The site on this bacterial PAS domain-containing protein posed a problem of mixed chemistry. Hydrophobic side chains lay among charged groups and exposed backbone, so a nanobody had to cover the greasy surface while finding partners for its polar neighbours.

Target sequence: MDHVKKNPDHVDLLEDLTATGTWYLDLRTMTFTEMSEKNYEIYGISKEKPPSYEDFLFNYVFLDDQPYCEQKRLEILQGQGPEKFLLEFRIIKQDTGVVHQQRVLVQRVEDGENNLIGLRGATTDCGPVLKMRSM

Starting nanobody: QWQLVESGGGLVQAGGSLRLSCTASGFTLINFLVGWYRQTAGNEREWVAWINSNGRTNYADSVKGRFTISRDNAKNTVYLQMNSLKPEDTAVYYCAATNERTSGIIVDEYWGQGTPVTVSS

Predicted starting complex, target first:
């Protein structure tokens, strides 16, 4: 396990193999200030500027899943529950409009004084969740 | 029972305009994201534009500033206005509707049969 984390080329390969990207949400700015290359592909968004949490929640998250995501954010911020939070929800890829299922693992990030300063996580794209209706 | 039907395709000279329509019957589009896609022979379908149930739009870079997607929920129809057409816009154009209001995991997607567009130089 430790040797995998010491080799960034292994991390890139794992991200490609598993369709998983990593990210960091800065809670002071509510902006995803760190996003691995895979995340831009997963959401179908441009690298020109990092998205805000508002972009994520209201523009990327599937409409009916938005209340679930916000409830989970509140639970995570309140410090209740496990060290790592597993979320499952749908997103709309911004480049195609196709709905995809996500699995997301989220962890709180605290400074040296136990102040909550960020959230970090990994997002796996589980693929389309569409049922094509035949004509 | 249900249908999603594209219309408005045809032959047009470069620099011209066409308006495509995507009309649903047997279900209402009010809660649907509707996308336009295009395909040339031997290639994968290429996304063109979408409009969601809240009226938010997005466009492929290749069509930004030339194409406009809009919806008229009273007519159960989504439009793609295509201006300043180029020969590379030649393709069969498809619409697809994705239900944005569902209690389940599975999201219904409906596809039309396509309408051909030819842009001659």
């Amino acid at each position: 396990m430790d040797h995998v984390k010491k080799n960034p080329d292994h991390v890139d390969l794992l991200e490609d193999l598993t369709a998983t990207g990593t990210w960091y949400l800065d809670l002071r700015t509510m902006t995803f200030t760190e996003m691995s290359e895979k995340n831009y592909e997963i959401y179908g968004i441009s690298k020109e500027k990092p998205p805000s949490y508002e972009d994520f929640l209201f523009n990327y998250v599937f409409l009916d899943d938005q209340p679930y995501c916000e409830q989970k954010r509140l639970e995570i911020l309140q410090g209740q529950g496990p060290e790592k939070f597993l979320l499952e929800f749908r997103i709309i890829k911004q480049d195609t409009g196709v709905v995809h299922q996500q699995r997301v693992l989220v962890q709180r990030v605290e400074d040296g004084e136990n102040n909550l300063i960020g959230l970090r996580g990994a997002t796996t794209d589980c693929g389309p969740v569409l049922k094509m209706r035949s004509m | 029972q249900w249908q999603l039907v594209e219309s408005g395709g045809g032959l047009v000279q470069a620099g011209g305009s066409l308006r495509l329509s995507c009309t649903a019957s047997g279900f209402t589009l009010i809660n649907f994201l509707v996308g336009w896609y295009r395909q040339t022979a031997g290639n994968e379908r290429e996304w063109v534009a979408w409009i969601n149930s809240n009226g938010r739009t997005n466009y492929a870079d290749s069509v930004k500033g030339r194409f406009t997607i809009s919806r008229d929920n009273a007519k159960n129809t989504v439009y793609l206005q295509m201006n300043s057409l180029k020969p590379e816009d030649t393709a069969v154009y498809y619409c697809a509707a994705t239900n944005e209001r569902t209690s389940g995991i599975i999201v219904d997607e409906y596809w039309g049969q396509g309408t051909p567009v030819t842009v001659s130089s």

Residues are numbered sequentially along each chain, not by an antibody scheme. Every structure and outcome here came from computational prediction, with nothing measured in a laboratory.

Initially, the binder's CDR3 ran past target Phe62, Leu63, Asp64 and Arg90 and paired with the backbone of the target's C-terminal tail. CDR2 and nearby framework residues met the target loop from Gln94 to Gly97. Each variant was made from, and compared with, the best design so far, called the reference.

## Variant 1

With N58L and D108Q, the modelled interface deteriorated sharply. Binder Asn58 had hydrogen-bonded to the backbone of target Gln94, and binder Asp108 had formed a salt bridge with target Arg133. Leucine lacks the polar group and glutamine the charge, so either loss could have mattered, but no reliable pose emerged.

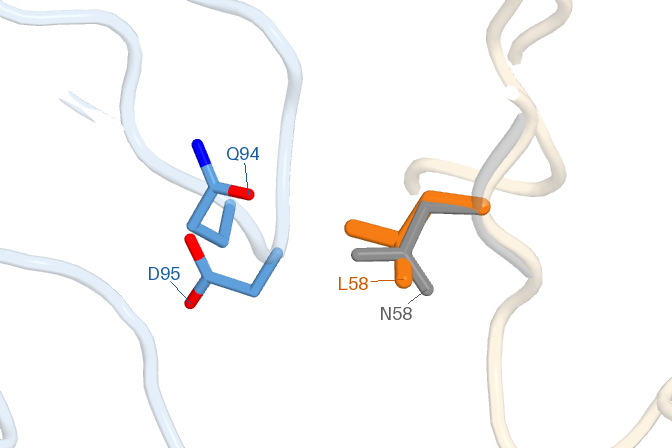
N58L laid onto the reference pose, with the old side chain gray, the new one orange, and target Gln94 and Asp95 blue. Each close-up shows one of several predicted models, with close polar atoms joined by dashes; the description keeps to bonds found in a majority of the models.

## Variant 2

E100H and T102L made the modelled interface much worse, leaving the binder's placement uncertain. Binder Glu100 had only grazed the target, whereas Thr102 had packed against target Phe62 and made a backbone hydrogen bond to Asp64. The new shapes may have fitted poorly, though neither was tested alone.

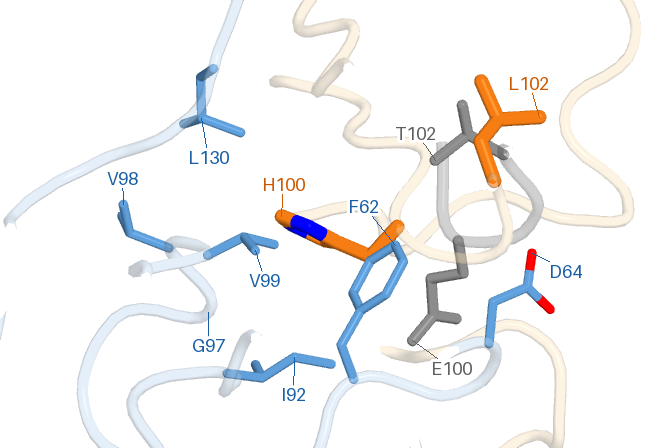
E100H and T102L laid onto the reference pose, near target Phe62, Asp64 and Ile92.

## Variant 3

The single mutation E100Q improved the modelled interface and was carried forward. Where glutamate had made little contact, glutamine rested against target Phe62 and Leu63, and binder Tyr110 gained a hydrogen bond to target Arg133. In this version of the loop, a neutral amide probably settled more easily beside hydrophobic residues and the target's acidic Asp64.

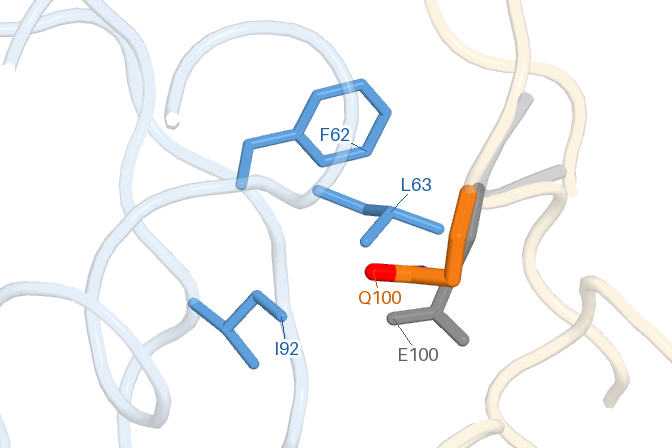
E100Q beside target Phe62, Leu63 and Ile92.

## Variant 4

A large deterioration of the modelled interface followed I105W and V107I. Binder Ile105 had contacted target Arg90 and Val129. Binder Val107 had nestled among target Phe62, Val99 and Leu130 while pairing with the backbone of Val129 and Lys131. Added bulk may have disturbed this arrangement, although there was no dependable pose to inspect.

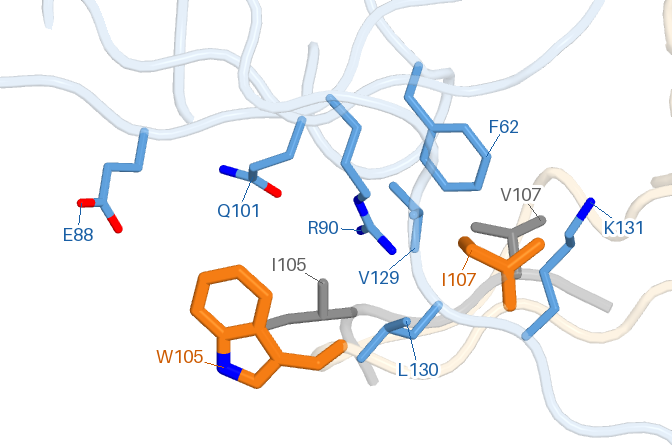
I105W and V107I with target Phe62, Arg90, Val129 and Leu130.

## Variant 5

Combining V107W with Y110H also caused the modelled interface to deteriorate severely, and no clear pose remained. Tryptophan was plausibly too large for the space valine had occupied beside the target's tail. However, binder Tyr110 had both packed against and hydrogen-bonded to target Arg133, so its replacement could have contributed.

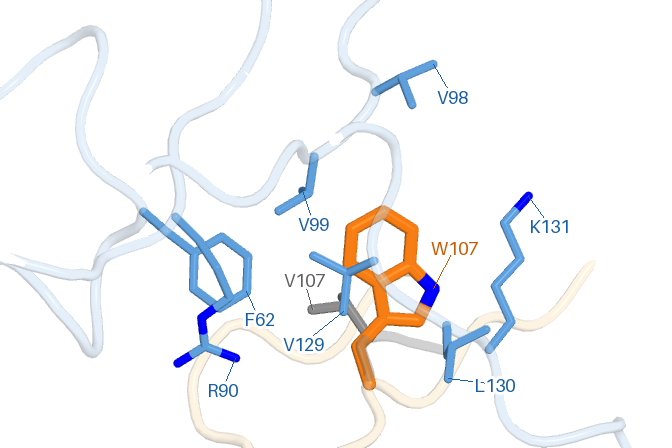
V107W among target Phe62, Val99 and Leu130.

## Variant 6

R56S and I105T left the modelled interface about level, and the reference stood. Binder position 56 lost its hydrogen bond to target Gln94 and most contact with Asn59. Binder Thr105 kept the backbone bond to target Arg90 but not the packing on Val129. New hydrogen bonds, from binder Asn54 to target Phe58 and Asn59 and from binder Gln100 to target Asp64, may have compensated.

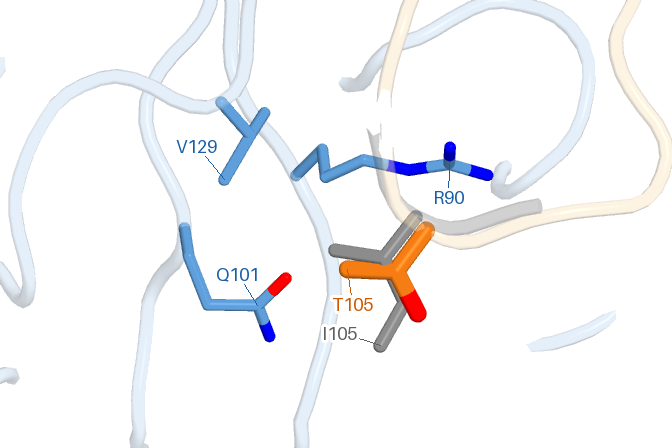
I105T near target Arg90, Gln101 and Val129.

## Variant 7

E109L alone was enough for the modelled interface to deteriorate greatly. Binder Glu109 had lain against target Leu130 and paired with the backbone of Lys131 and Arg133. Leucine could in principle do both, so these contacts did not explain why the pose became unreliable. Perhaps the basic tail favored an acidic neighbour.

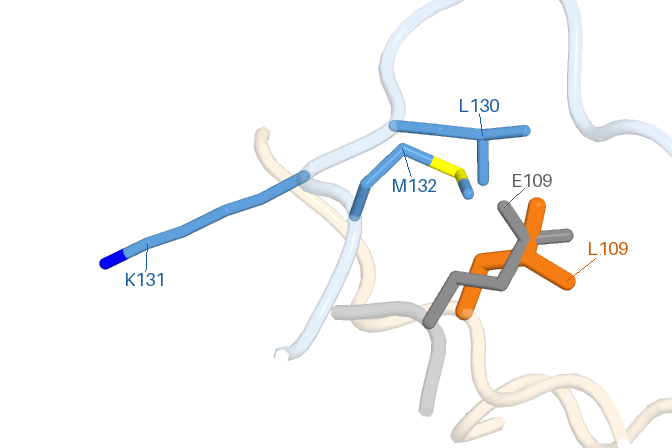
E109L beside target Leu130, Lys131 and Met132.

## Variant 8

With R101S and T102S, the modelled interface deteriorated. Binder Arg101 had packed against target Leu63 and formed a salt bridge with Asp64, whereas serine offered only a hydrogen bond to Asp64. Binder Ser102 kept threonine's contacts and added a backbone bond to target Arg90, apparently too little to offset the losses, which included binder Gln100's packing on target Phe62.

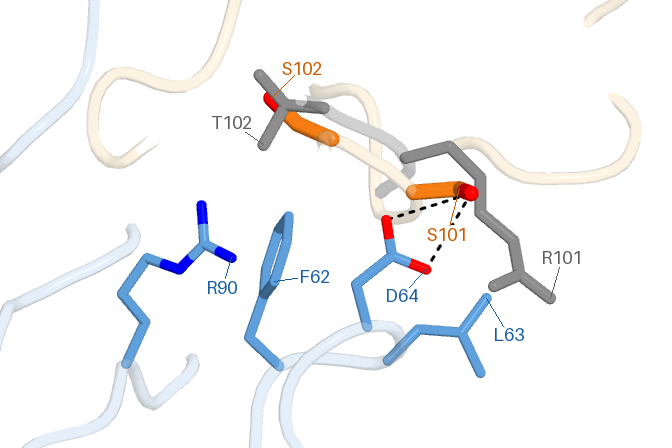
R101S and T102S with target Phe62, Leu63, Asp64 and Arg90.

## Variant 9

G104P and I105T brought a steep deterioration in the modelled interface, with no trustworthy pose. Both binder positions had made backbone hydrogen bonds to target Arg90. Since I105T had been tolerated in variant 6, suspicion fell on proline, which restricts backbone geometry and lacks an amide hydrogen.

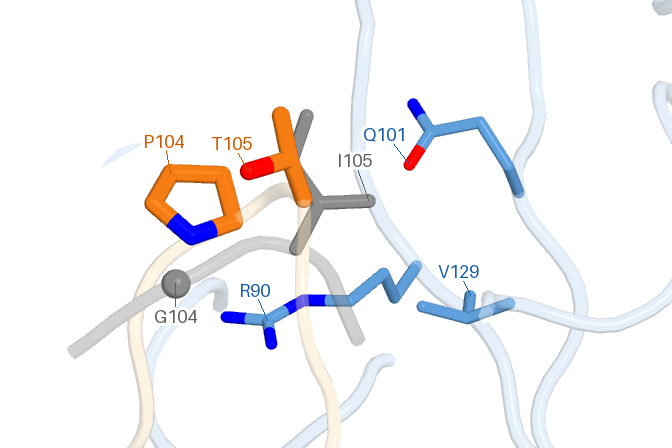
G104P and I105T near target Arg90, Gln101 and Val129.

## Variant 10

When R56T accompanied D108Q, the modelled interface deteriorated markedly and the binder could not be placed with confidence. Binder Arg56 had engaged target Asn59 and Gln94, yet serine there had been tolerated. Loss of the salt bridge from binder Asp108 to target Arg133, shared with variant 1, was the likelier cause, though unproven.

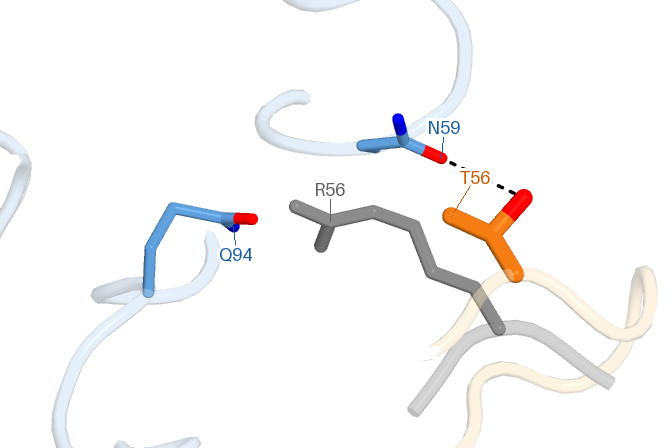
R56T beside target Asn59 and Gln94.

## Variant 11

R101I and T102S improved the modelled interface, and both entered the reference. Binder Ile101 gave up the salt bridge but packed against target Leu63 and Asp64. Binder Ser102 again reached target Arg90, and binder Gln100 paired with the backbone of target Asp64. Only position 101 differed from variant 8, so isoleucine outperformed serine there, probably by covering target Leu63.

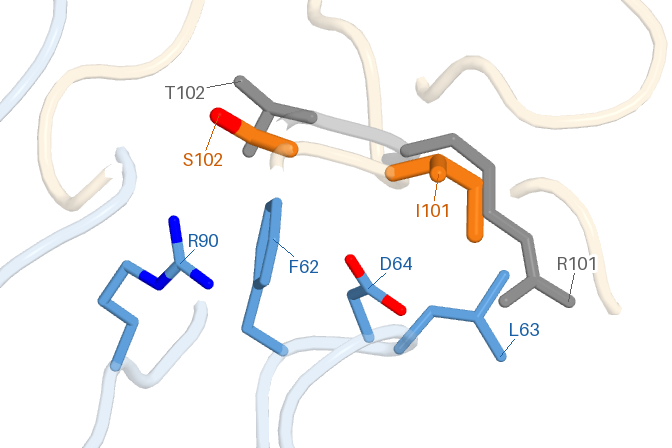
R101I and T102S with target Phe62, Leu63, Asp64 and Arg90.

## Variant 12

With Q100L and I105L, the modelled interface improved again, giving a new reference. Binder Leu100 retained glutamine's contacts and also reached target Ile92, while binder Leu105 lost the contacts with target Arg90 and Val129. Elsewhere, binder Asn31 and Ile106 gained packing on target Leu63 and Leu130, respectively, and binder Tyr37 lost its bond to target Thr96. Broader hydrophobic coverage may have outweighed the losses, but neither mutation was isolated.

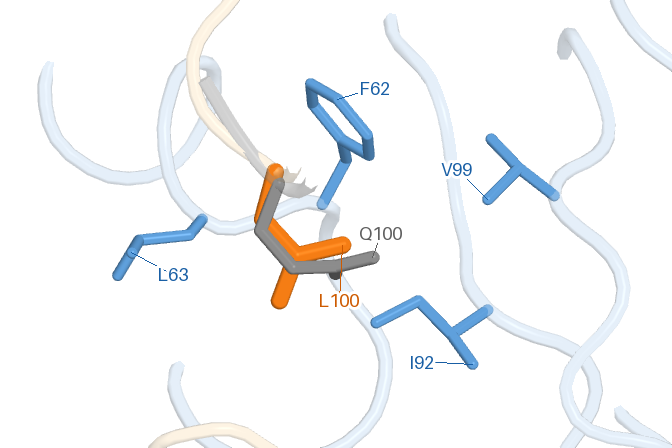
Q100L among target Phe62, Leu63, Ile92 and Val99.

## Variant 13

R56N and Y110K caused the modelled interface to deteriorate drastically, leaving no credible pose. Binder Arg56 had contacted target Asn59 and Gln94, and binder Tyr110 by now lay against target Ser134. Lysine may have been unwelcome near the basic tail, although its effect could not be separated from that of R56N.

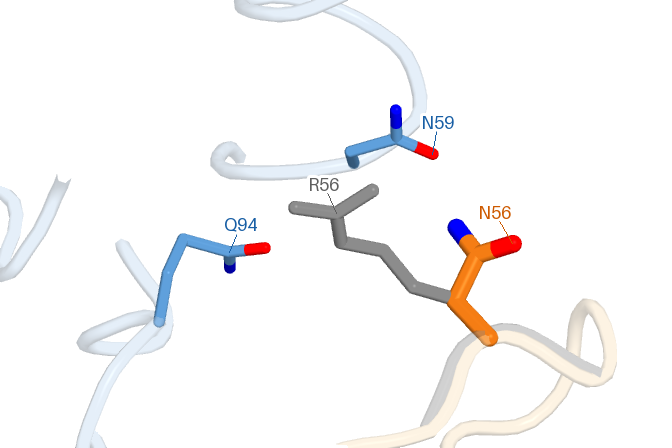
R56N laid onto the reference pose, beside target Asn59 and Gln94.

## Variant 14

After L100E and G104E, the modelled interface was essentially unchanged, and neither was kept. Binder Glu100 retained only the packing on target Leu63, while binder Glu104 preserved the backbone bond to target Arg90. Restored contacts from binder Gln3, Leu33 and Tyr37 may have balanced the losses. Evidently, position 100 did not have to be neutral.

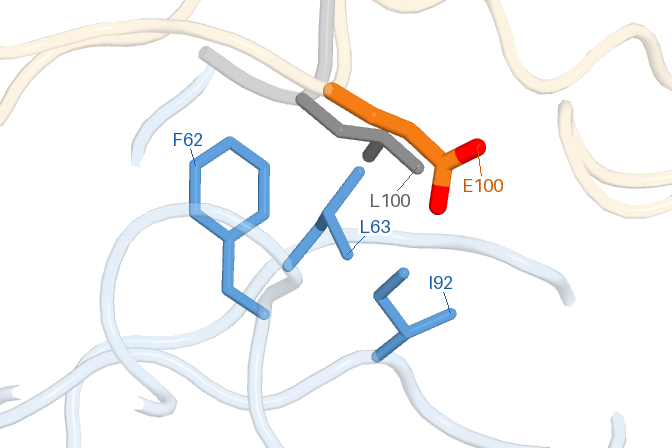
L100E beside target Phe62, Leu63 and Ile92.

## Variant 15

Pairing N54D with I101R led to a major deterioration of the modelled interface and an uncertain pose. Binder Asn54 had hydrogen-bonded to target Asn59 and the backbone of Phe58, and aspartate's side chain cannot ordinarily donate such bonds. Binder Ile101 had covered target Leu63 and Asp64. Arginine had served there earlier, which pointed tentatively to N54D.

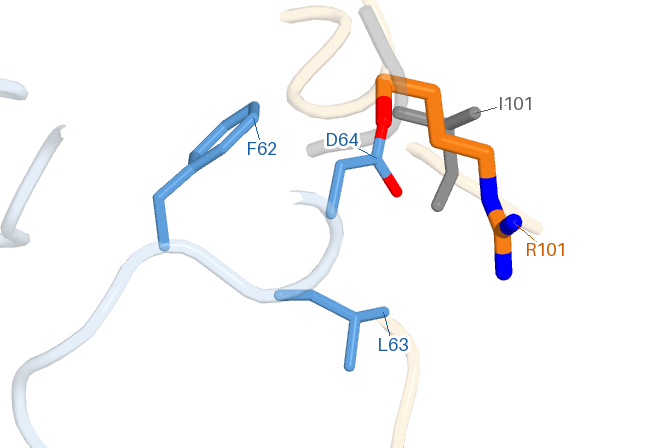
I101R near target Phe62, Leu63 and Asp64.

## Variant 16

With D108I alone, the modelled interface deteriorated sharply, and no convincing pose was found. In this reference, binder Asp108 merely brushed target Met132, so direct contacts did not explain the result. Aspartate may have supported the loop's shape or complemented the tail's positive charge.

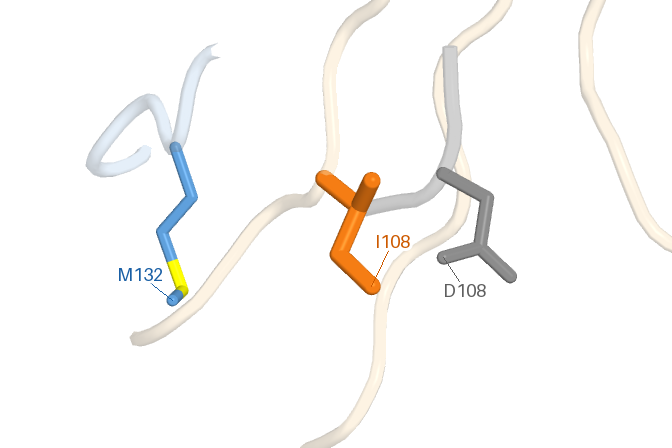
D108I beside target Met132.

## What the predictions favored

The best design was variant 12, whose modelled interface was confidently predicted and greatly improved over the start. Its net mutations were E100L, R101I, T102S and I105L, all in CDR3.

Final nanobody: QWQLVESGGGLVQAGGSLRLSCTASGFTLINFLVGWYRQTAGNEREWVAWINSNGRTNYADSVKGRFTISRDNAKNTVYLQMNSLKPEDTAVYYCAATNLISSGLIVDEYWGQGTPVTVSS

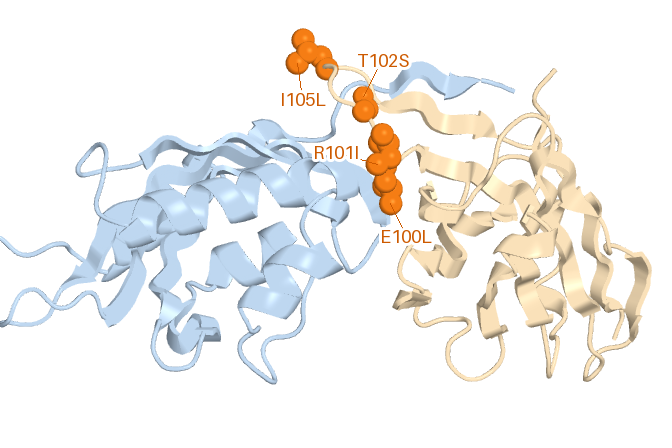
The final complex, with the target pale blue, the binder pale orange and the side chains that differ from the start as orange spheres.

The predictions favored aliphatic side chains at binder positions 100 and 101, covering target Phe62, Leu63 and Ile92, with Ser102 and Gly104 making backbone hydrogen bonds to target Arg90. In CDR2, Trp50, Asn54 and Asn58 supplied aromatic packing and polar partners around target Gln94 and Asn59, while binder positions 56 and 105 tolerated some change.

Along the target's tail, the models favored a compact valine at binder position 107, acids at 108 and 109, and tyrosine at 110. The final backbone pairing had shifted by one residue, to target Leu130, Met132 and Ser134, and binder Glu109 formed salt bridges with target Lys131 and Arg133. The clearest thing to avoid was a hydrophobic replacement for either binder acid. Paired mutations also argued, less decisively, against tryptophan at 105 or 107, proline at 104, aspartate at 54 and serine at 101.